# Minibinder variants against a Bacteroidota cupin domain-containing protein

The target was a cupin domain-containing protein from Bacteroidota, possibly one domain of the full protein.

Target sequence: MNRRHISKLIMLVAVATLSTQAMAQNTSIFPKGELATTKTHVGDVWLSEVSGPDSTFAFSIAQAVFAPGARLDWHSHPGGQILLFTDGEGYYQERGKPRQTLRKGQMVKCQPGVEHWHGATPTTGVTYLATSPAKGKTIWLQRVTDAEYTAKKINP

Starting minibinder, 89 residues: MSEEKRRRNAAIMEQFDREFVEHLQDRYRDFIRALRENAGAGEATKQAIRDKFKFEVKNATDLNDDLMALLRGGAPDGAVQAIIIGMYI

This is the structural model for those sequences.
């Protein structure tokens, strides 16, 4: 086997290895994406763009994967946002209301201007799809305190 | 970093500089409106409005600065996209 055959074999094995690693990193219906380095959250959050906005579809769809205990800071969406929970179990809380627990198959419509936060429970991760209007950046507020995060659920 | 990537990153930086200014203008407009709508409110309410504006400006500035640092440093496209998504999620 000459050097050119060996090089081609090594390249083919490397490609197969990369494909296997990419599949192993995929823990949801869509790619897990990159670890977010933003400072607007606690814990590990991976973000992936499922679909970007264009002239026909003036909205985006992103997947967010939260490690157990991870959560976003208090925030609001000027244009609102729909969260579709696809795996695990998470928290959602609007300012002035009790914290809710949401799981796979549930959804939330975050109304424009309503301050809220969402994230994973302390013991489970959570994955959701976020559908957002193309315009209007998130308005980030204060960190969710440990007291707020651990607050006992209150029945509506 | 390739010349094509450098050129694309410069275009992204210019776009997000404009969007950052617009975002701050929107935050200020909403802040002033909130003060006007609450002109008769107590000081605790007015202070909460000021504190909210302070956090909004700080957080937007920090996010924009982090994006610019990633772009100037030639970070992988996936890392840049992740911080951009984080500005909207």
């Amino acid at each position: 086997m000459n050097r050119r055959h060996i090089s081609k074999l090594i390249m083919l094995v490397a490609v197969a290895t990369l494909s296997t690693q990419a599949m192993a990193q995929n823990t949801s219906i869509f790619p897990k994406g990159e670890l977010a380095t933003t400072k607007t959250h606690v814990g590990d959050v991976w973000l992936s763009e499922v679909s970007g906005p264009d002239s026909t579809f003036a909205f985006s769809i992103a997947q967010a994967v939260f490690a157990p205990g991870a959560r976003l800071d208090w925030h609001s969406h000027p244009g609102g946002q729909i969260l579709l929970f696809t795996d695990g179990e998470g928290y959602y809380q609007e300012r002035g209301k009790p914290r809710q627990t949401l799981r796979k198959g549930q959804m939330v419509k975050c109304q424009p201007g309503v301050e809220h936060w969402h994230g994973a429970t302390p013991t489970t991760g959570v994955t959701y799809l976020a559908t957002s209007p193309a315009k209007g950046k998130t308005i980030w507020l204060q960190r969710v305190t440990d007291a707020e995060y651990t607050a006992k659920k209150i029945n509506p | 970093m390739s010349e094509e990537k450098r050129r694309r990153n410069a275009a992204i930086m210019e776009q997000f500089d404009r969007e950052f200014v617009e975002h701050l203008q929107d935050r200020y407009r909403d802040f002033i409106r909130a003060l006007r709508e609450n002109a008769g409110a107590g000081e605790a309410t007015k202070q909460a409005i000021r504190d909210k504006f302070k956090f909004e400006v700080k957080n937007a500035t920090d996010l924009n600065d982090d994006l610019m640092a990633l772009l100037r440093g030639g970070a992988p496209d996936g890392a840049v996209q992740a911080i951009i998504i984080g500005m909207y999620i």

The site combined strands and loops of the target, chiefly the segment K137 to Q142, the loop E34 to T40 and the strand L47 to E49. Three binder helices faced this surface.

Every structure here was computed, and every binding outcome was inferred from those models without measurement. Each candidate was made from the best design so far, called the reference, and compared with it.

## 1. L63G

Binder L63, in helix 2, rested against target T38, T40 and W140. Changing it to glycine gave a large predicted loss, and the starting design remained the reference. The candidate could not be placed reliably on the target. Glycine probably both removed nonpolar packing and loosened the helix.

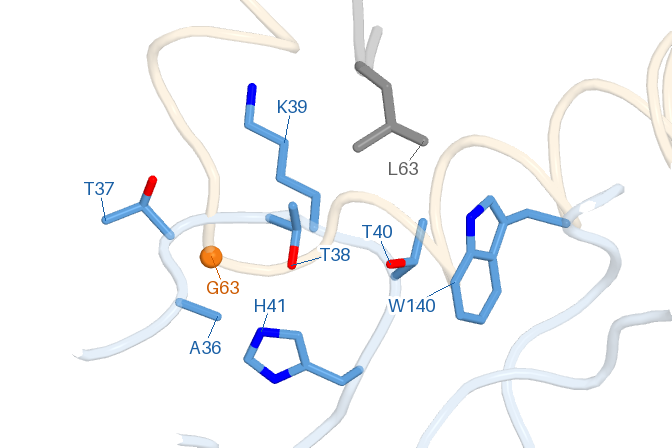
L63G laid onto the reference pose near target T38, T40 and W140, with the old side chain in gray, the new residue in orange and the target's residues in blue. Throughout, dashed lines are the polar contacts of just the one model drawn; some don't hold up in repeat predictions, and the text doesn't count them.

## 2. E56R and Y88V

Binder E56, in helix 2, lay against target I139 and L141, while the backbone of binder Y88, in helix 3, hydrogen-bonded to target Q81 and T138. The candidate was predicted to bind far more weakly and was dropped. No dependable pose emerged. Either the charge reversal or valine's poor fit to a helix could have been responsible.

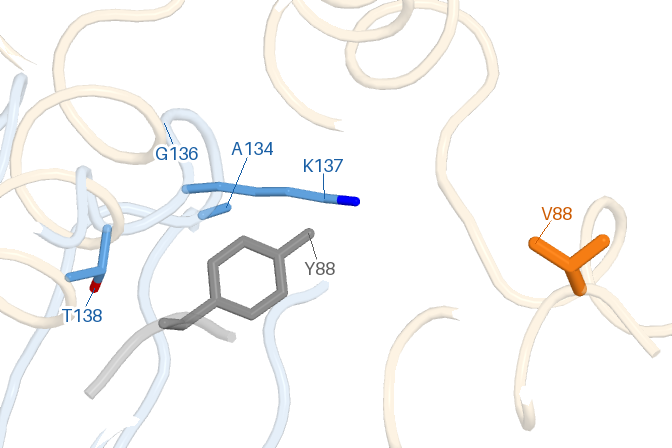
Y88V laid onto the reference pose beside target K137 and T138.

## 3. N59F

In helix 2, binder N59 touched target W140 and hydrogen-bonded to the backbone of W140 and L141. Phenylalanine was predicted to impair binding, so asparagine stayed. The ring still met W140, but the hydrogen bonds disappeared, as did the salt bridge from binder E19 to target K137. Nonpolar bulk apparently could not replace an amide paired with the target's backbone.

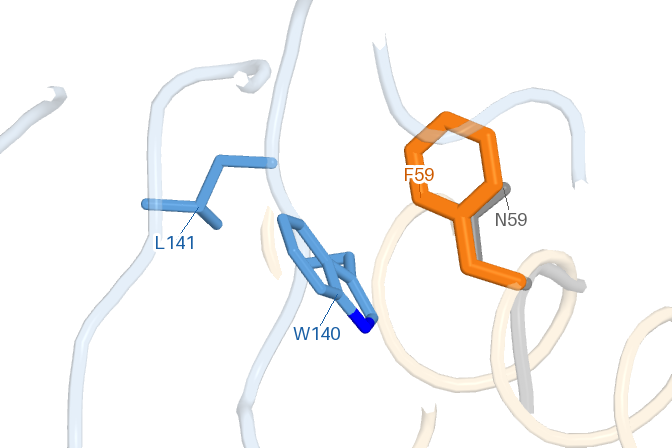
N59F beside target W140 and L141, with the old binder laid onto the new pose.

## 4. A82N and G86F

In helix 3, binder A82 grazed target E34, L35 and L47, and binder G86 grazed target L47 and W140. Predicted binding was about the same, and neither change was kept. N82 hydrogen-bonded to the backbone of target E34 and met A36, while F86 reached target A36, T38, H41, L47, L72 and W140. The contacts did not explain why so much added packing brought no benefit.

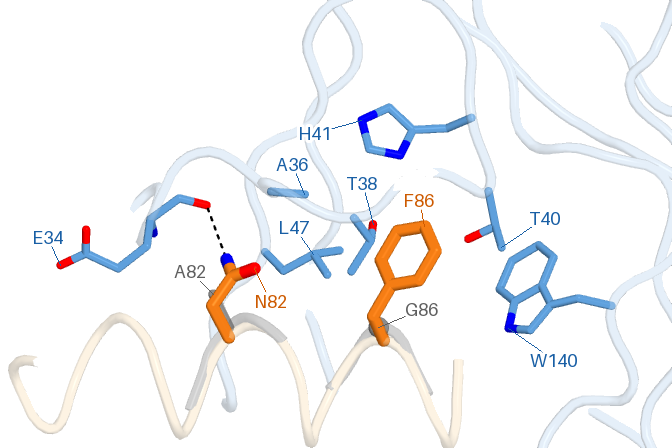
G86F and A82N among target E34, A36, T38, H41, L47 and W140.

## 5. I85M

Binder I85, in helix 3, lay across target L47, S48 and E49. Methionine made a far poorer predicted binder, and the reference stood. The modelled placement was too uncertain to assign contacts. A compact, branched side chain may have suited this strand better than a long, flexible one.

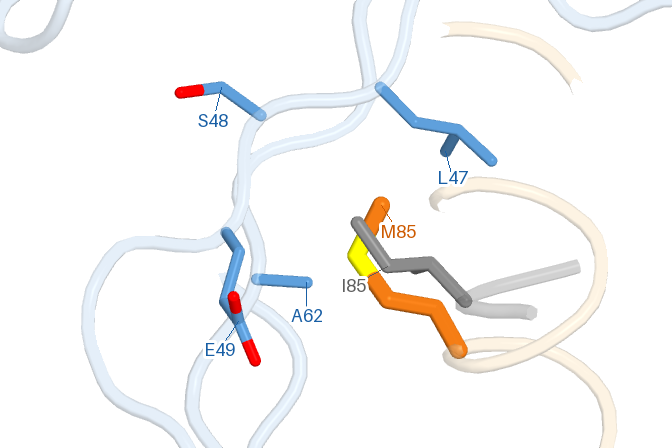
I85M near target L47, S48, E49 and A62.

## 6. Y88N

Binder Y88, at the end of helix 3, engaged target Q81 and T138 through its backbone. Asparagine gave a predicted gain, and this candidate became the reference.

N88 kept the backbone bond to target T138, added a hydrogen bond to that residue's backbone and leaned on target K137. Nearby, binder M87 switched its backbone bond from target T138 to W140, and binder A82 and I89 gained contact with target E34 and W140, respectively. Binder F55 lost touch with target L141. The small amide probably paired with this loop more readily than the bulky ring, though the surrounding shifts may also have contributed.

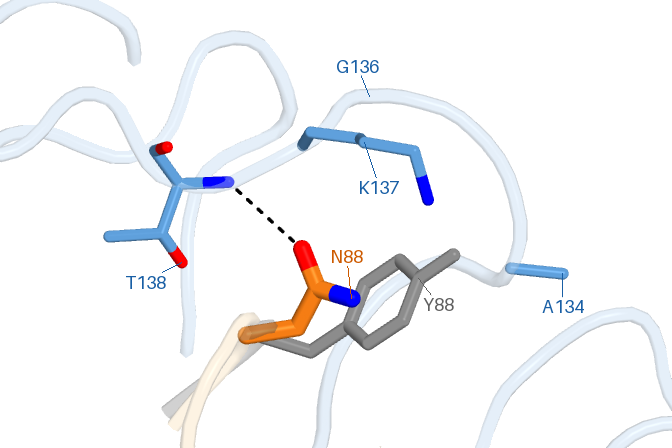
Y88N beside target G136, K137 and T138.

## 7. E19I and F55Q

Binder E19, in helix 1, formed a salt bridge with target K137, and binder F55, in helix 2, touched target Q142. Together the changes were predicted to impair binding severely and were discarded. The complex had no trustworthy pose. Losing a polar partner for the lysine, losing nonpolar surface at binder position 55, or both could have explained this.

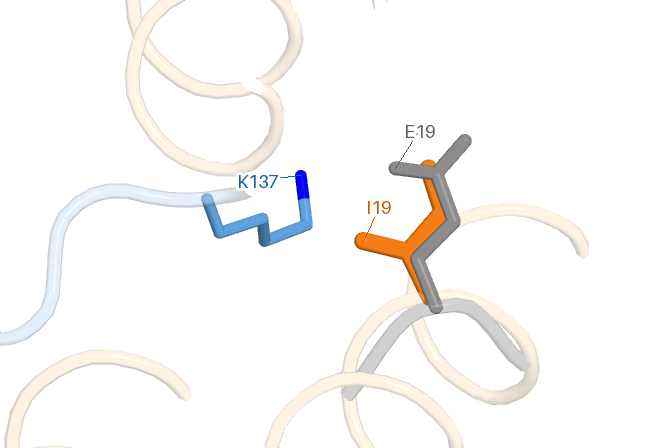
E19I laid onto the reference pose next to target K137.

## 8. F55Y and I89V

Binder F55 contacted target Q142, while the binder's terminal I89 sat against target L47, L72 and W140. The candidate was predicted to bind about as tightly as the reference, which was retained. Y55 touched target L141 as well as Q142, and V89 kept the isoleucine's partners. Both changes were conservative, which probably preserved the fit.

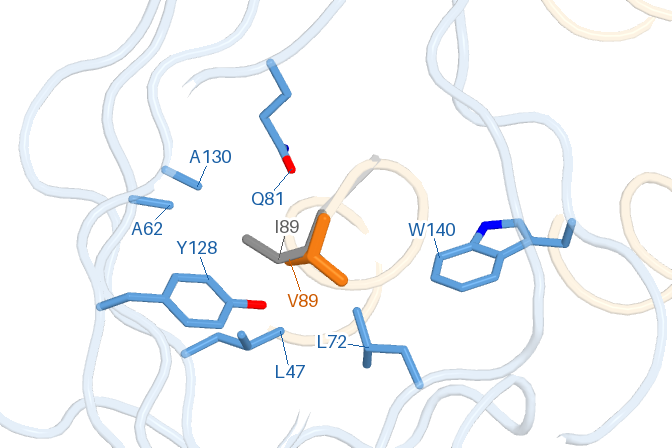
I89V among target L47, L72, Q81 and W140.

## 9. G86L

Binder G86 made only glancing contact with target T38, T40, L47 and W140. Leucine brought a predicted loss and was not carried forward.

L86 pressed against target T38, L47 and W140 and made a backbone hydrogen bond to W140. Binder M87's backbone bond moved back to target T138, and binder N88 and I89 gained hydrogen bonds. However, binder D66 lost its salt bridge to target K39, and binder A82 lost contact with target E34. Accommodating leucine may have cost more elsewhere than it returned locally. Size alone seemed an insufficient reason, since phenylalanine had been tolerated alongside A82N.

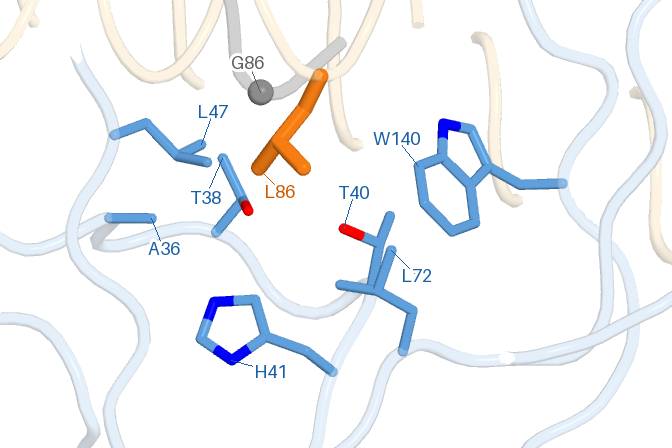
G86L among target T38, T40, L47 and W140.

## 10. I83Y

Binder I83, in helix 3, only brushed target T37 and T38. With tyrosine, the candidate was predicted to bind more tightly and became the reference. Y83 settled against both threonines. Its broad ring probably covered loop surface that the shorter isoleucine could hardly reach.

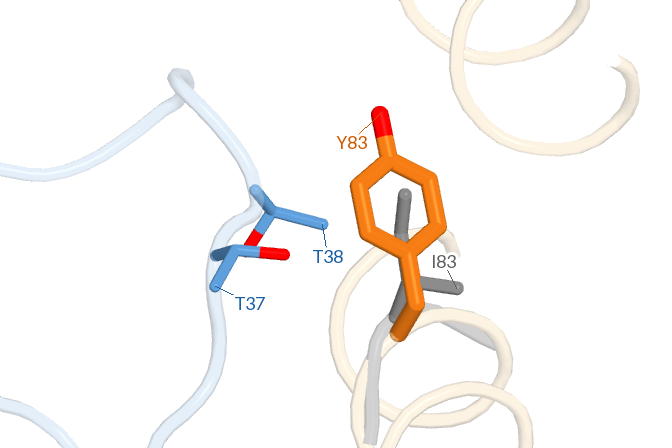
I83Y beside target T37 and T38, with the old binder laid onto the new pose.

## 11. E19Q and F55I

Binder E19 still formed its salt bridge with target K137, and binder F55 still rested on target Q142. This pair of changes was predicted to improve binding, and both entered the reference.

Q19 lay against target K137 and hydrogen-bonded to it, while I55 contacted target L141 and Q142. A neutral polar partner apparently sufficed for the lysine, and isoleucine may have fitted the strand well. Neither change was tested alone, and reaching L141 had brought no gain in candidate 8, so the credit could not be assigned.

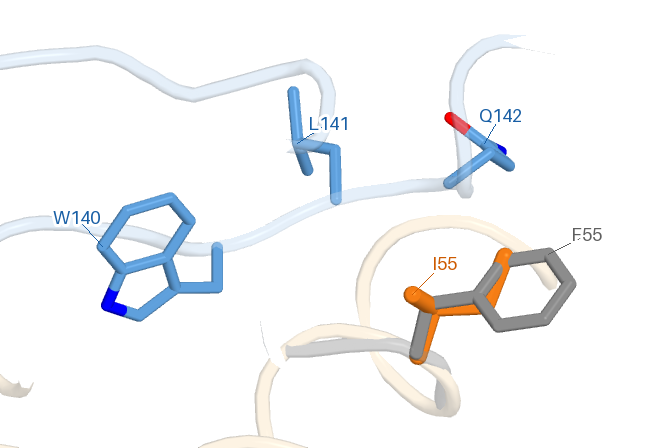
F55I beside target W140, L141 and Q142.

## 12. F16D and E56W

Binder F16, in helix 1, skimmed target K137, and binder E56 lay on target I139 and L141. The result was a poorer predicted binder, and both changes were set aside. D16 hardly reached the lysine and formed no salt bridge. W56 kept target I139 but lost L141, while binder N88 and I89 lost their packing against target K137 and L47, respectively. The bulky indole may have shifted the binder, although the aspartate could also have unsettled helix 1.

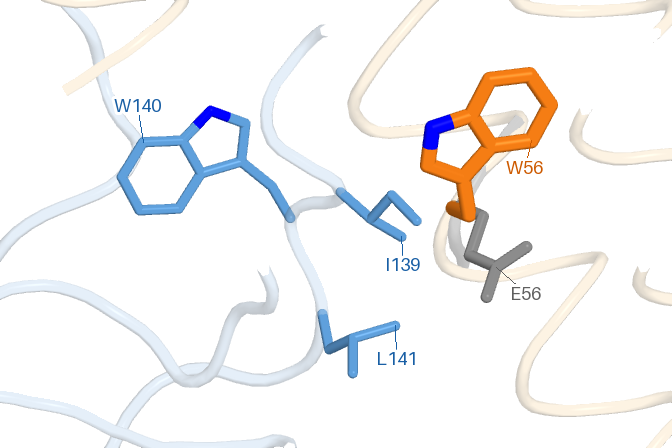
E56W near target I139, W140 and L141.

## 13. Y83T and G86Y

Binder Y83 covered target T37 and T38, and binder G86 lay just within reach of target T38, T40, L47 and W140. A large predicted loss followed, leaving the reference in place. No reliable binding arrangement was found. Threonine probably gave up the ring's packing, and tyrosine at position 86 may have crowded the interface, but their effects could not be separated.

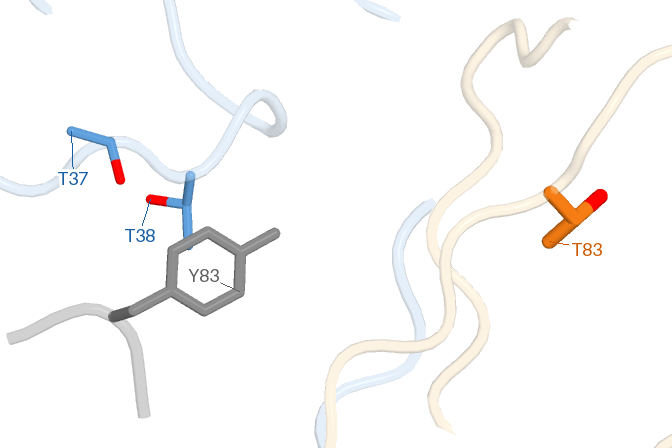
Y83T laid onto the reference pose beside target T37 and T38.

## 14. R27M and A79Q

Binder R27, in helix 1, touched target I139, while binder A79, in helix 3, grazed target E34. Predicted binding was essentially unchanged, and neither change was adopted. M27 still met target I139, Q79 only skimmed target E34 and T37, and binder I89 gained contact with target A64. Methionine plausibly stood in for the nonpolar stem of arginine.

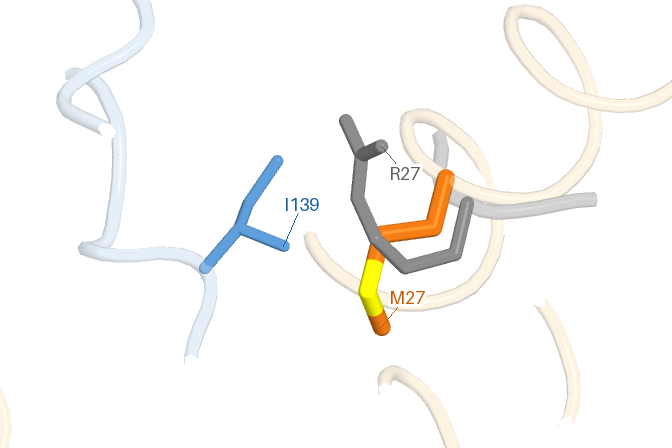
R27M next to target I139.

## 15. E56Q

Binder E56 rested on target I139 and L141 without forming a salt bridge. Glutamine made a comparable predicted binder, so the reference held. Q56 kept both contacts, suggesting that shape mattered more here than negative charge.

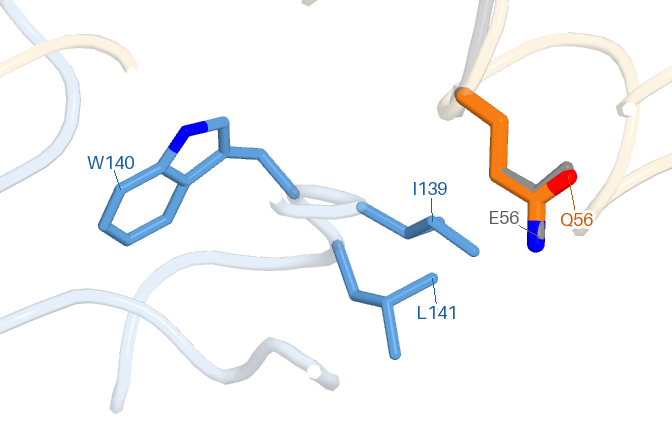
E56Q beside target I139, W140 and L141.

## 16. I85V

Binder I85 spanned target L47, S48 and E49. Shortening it to valine left predicted binding about level, and isoleucine was retained. V85 touched only target L47. Taken with I85M, this suggested that a branched side chain against L47 mattered more than reach along the strand.

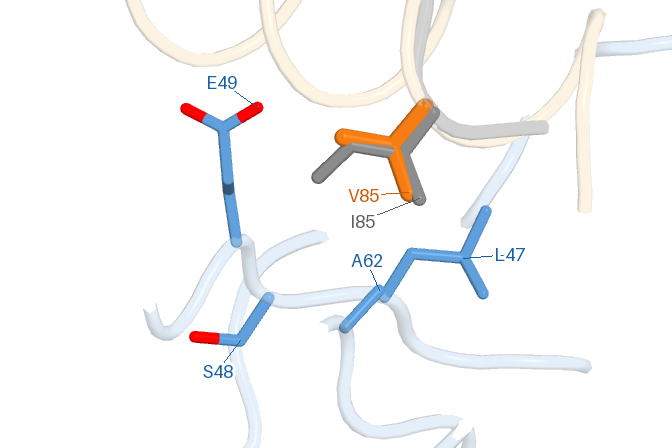
I85V near target L47, S48, E49 and A62.

## The best design

Candidate 11 ranked best overall. It carried E19Q, F55I, I83Y and Y88N and was a far better predicted binder than the start.

Final sequence: MSEEKRRRNAAIMEQFDRQFVEHLQDRYRDFIRALRENAGAGEATKQAIRDKFKIEVKNATDLNDDLMALLRGGAPDGAVQAYIIGMNI

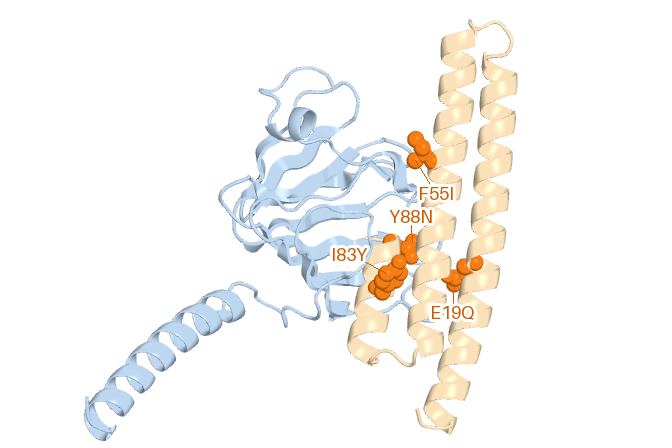
The whole final complex, with the target in pale blue, the binder in pale orange and the side chains changed by E19Q, F55I, I83Y and Y88N as orange spheres.

## What this target wants from a binder

The predictions favored small amides where the target offered its backbone: binder N59 against target W140 and L141, and binder N88 against target T138. They also favored well-fitted packing, with binder L63 on target T38, T40 and W140, a tyrosine ring at binder position 83 on target T37 and T38, and isoleucine or valine at binder position 85 on target L47. Single changes supported each of these, and showed that glutamate and glutamine served about equally at binder position 56.

Paired changes gave less certain support for a polar partner for target K137 at binder position 19, a largely nonpolar side chain at 55, a long one at 27 and a branched nonpolar one at 89.

The predictions disfavored glycine at binder position 63, phenylalanine at 59, methionine at 85 and leucine at 86, where no candidate improved on glycine. Arginine and tryptophan at 56 were suspect, though each was tried only with another change. Added contacts were no guarantee of a predicted gain, especially when existing polar interactions were lost.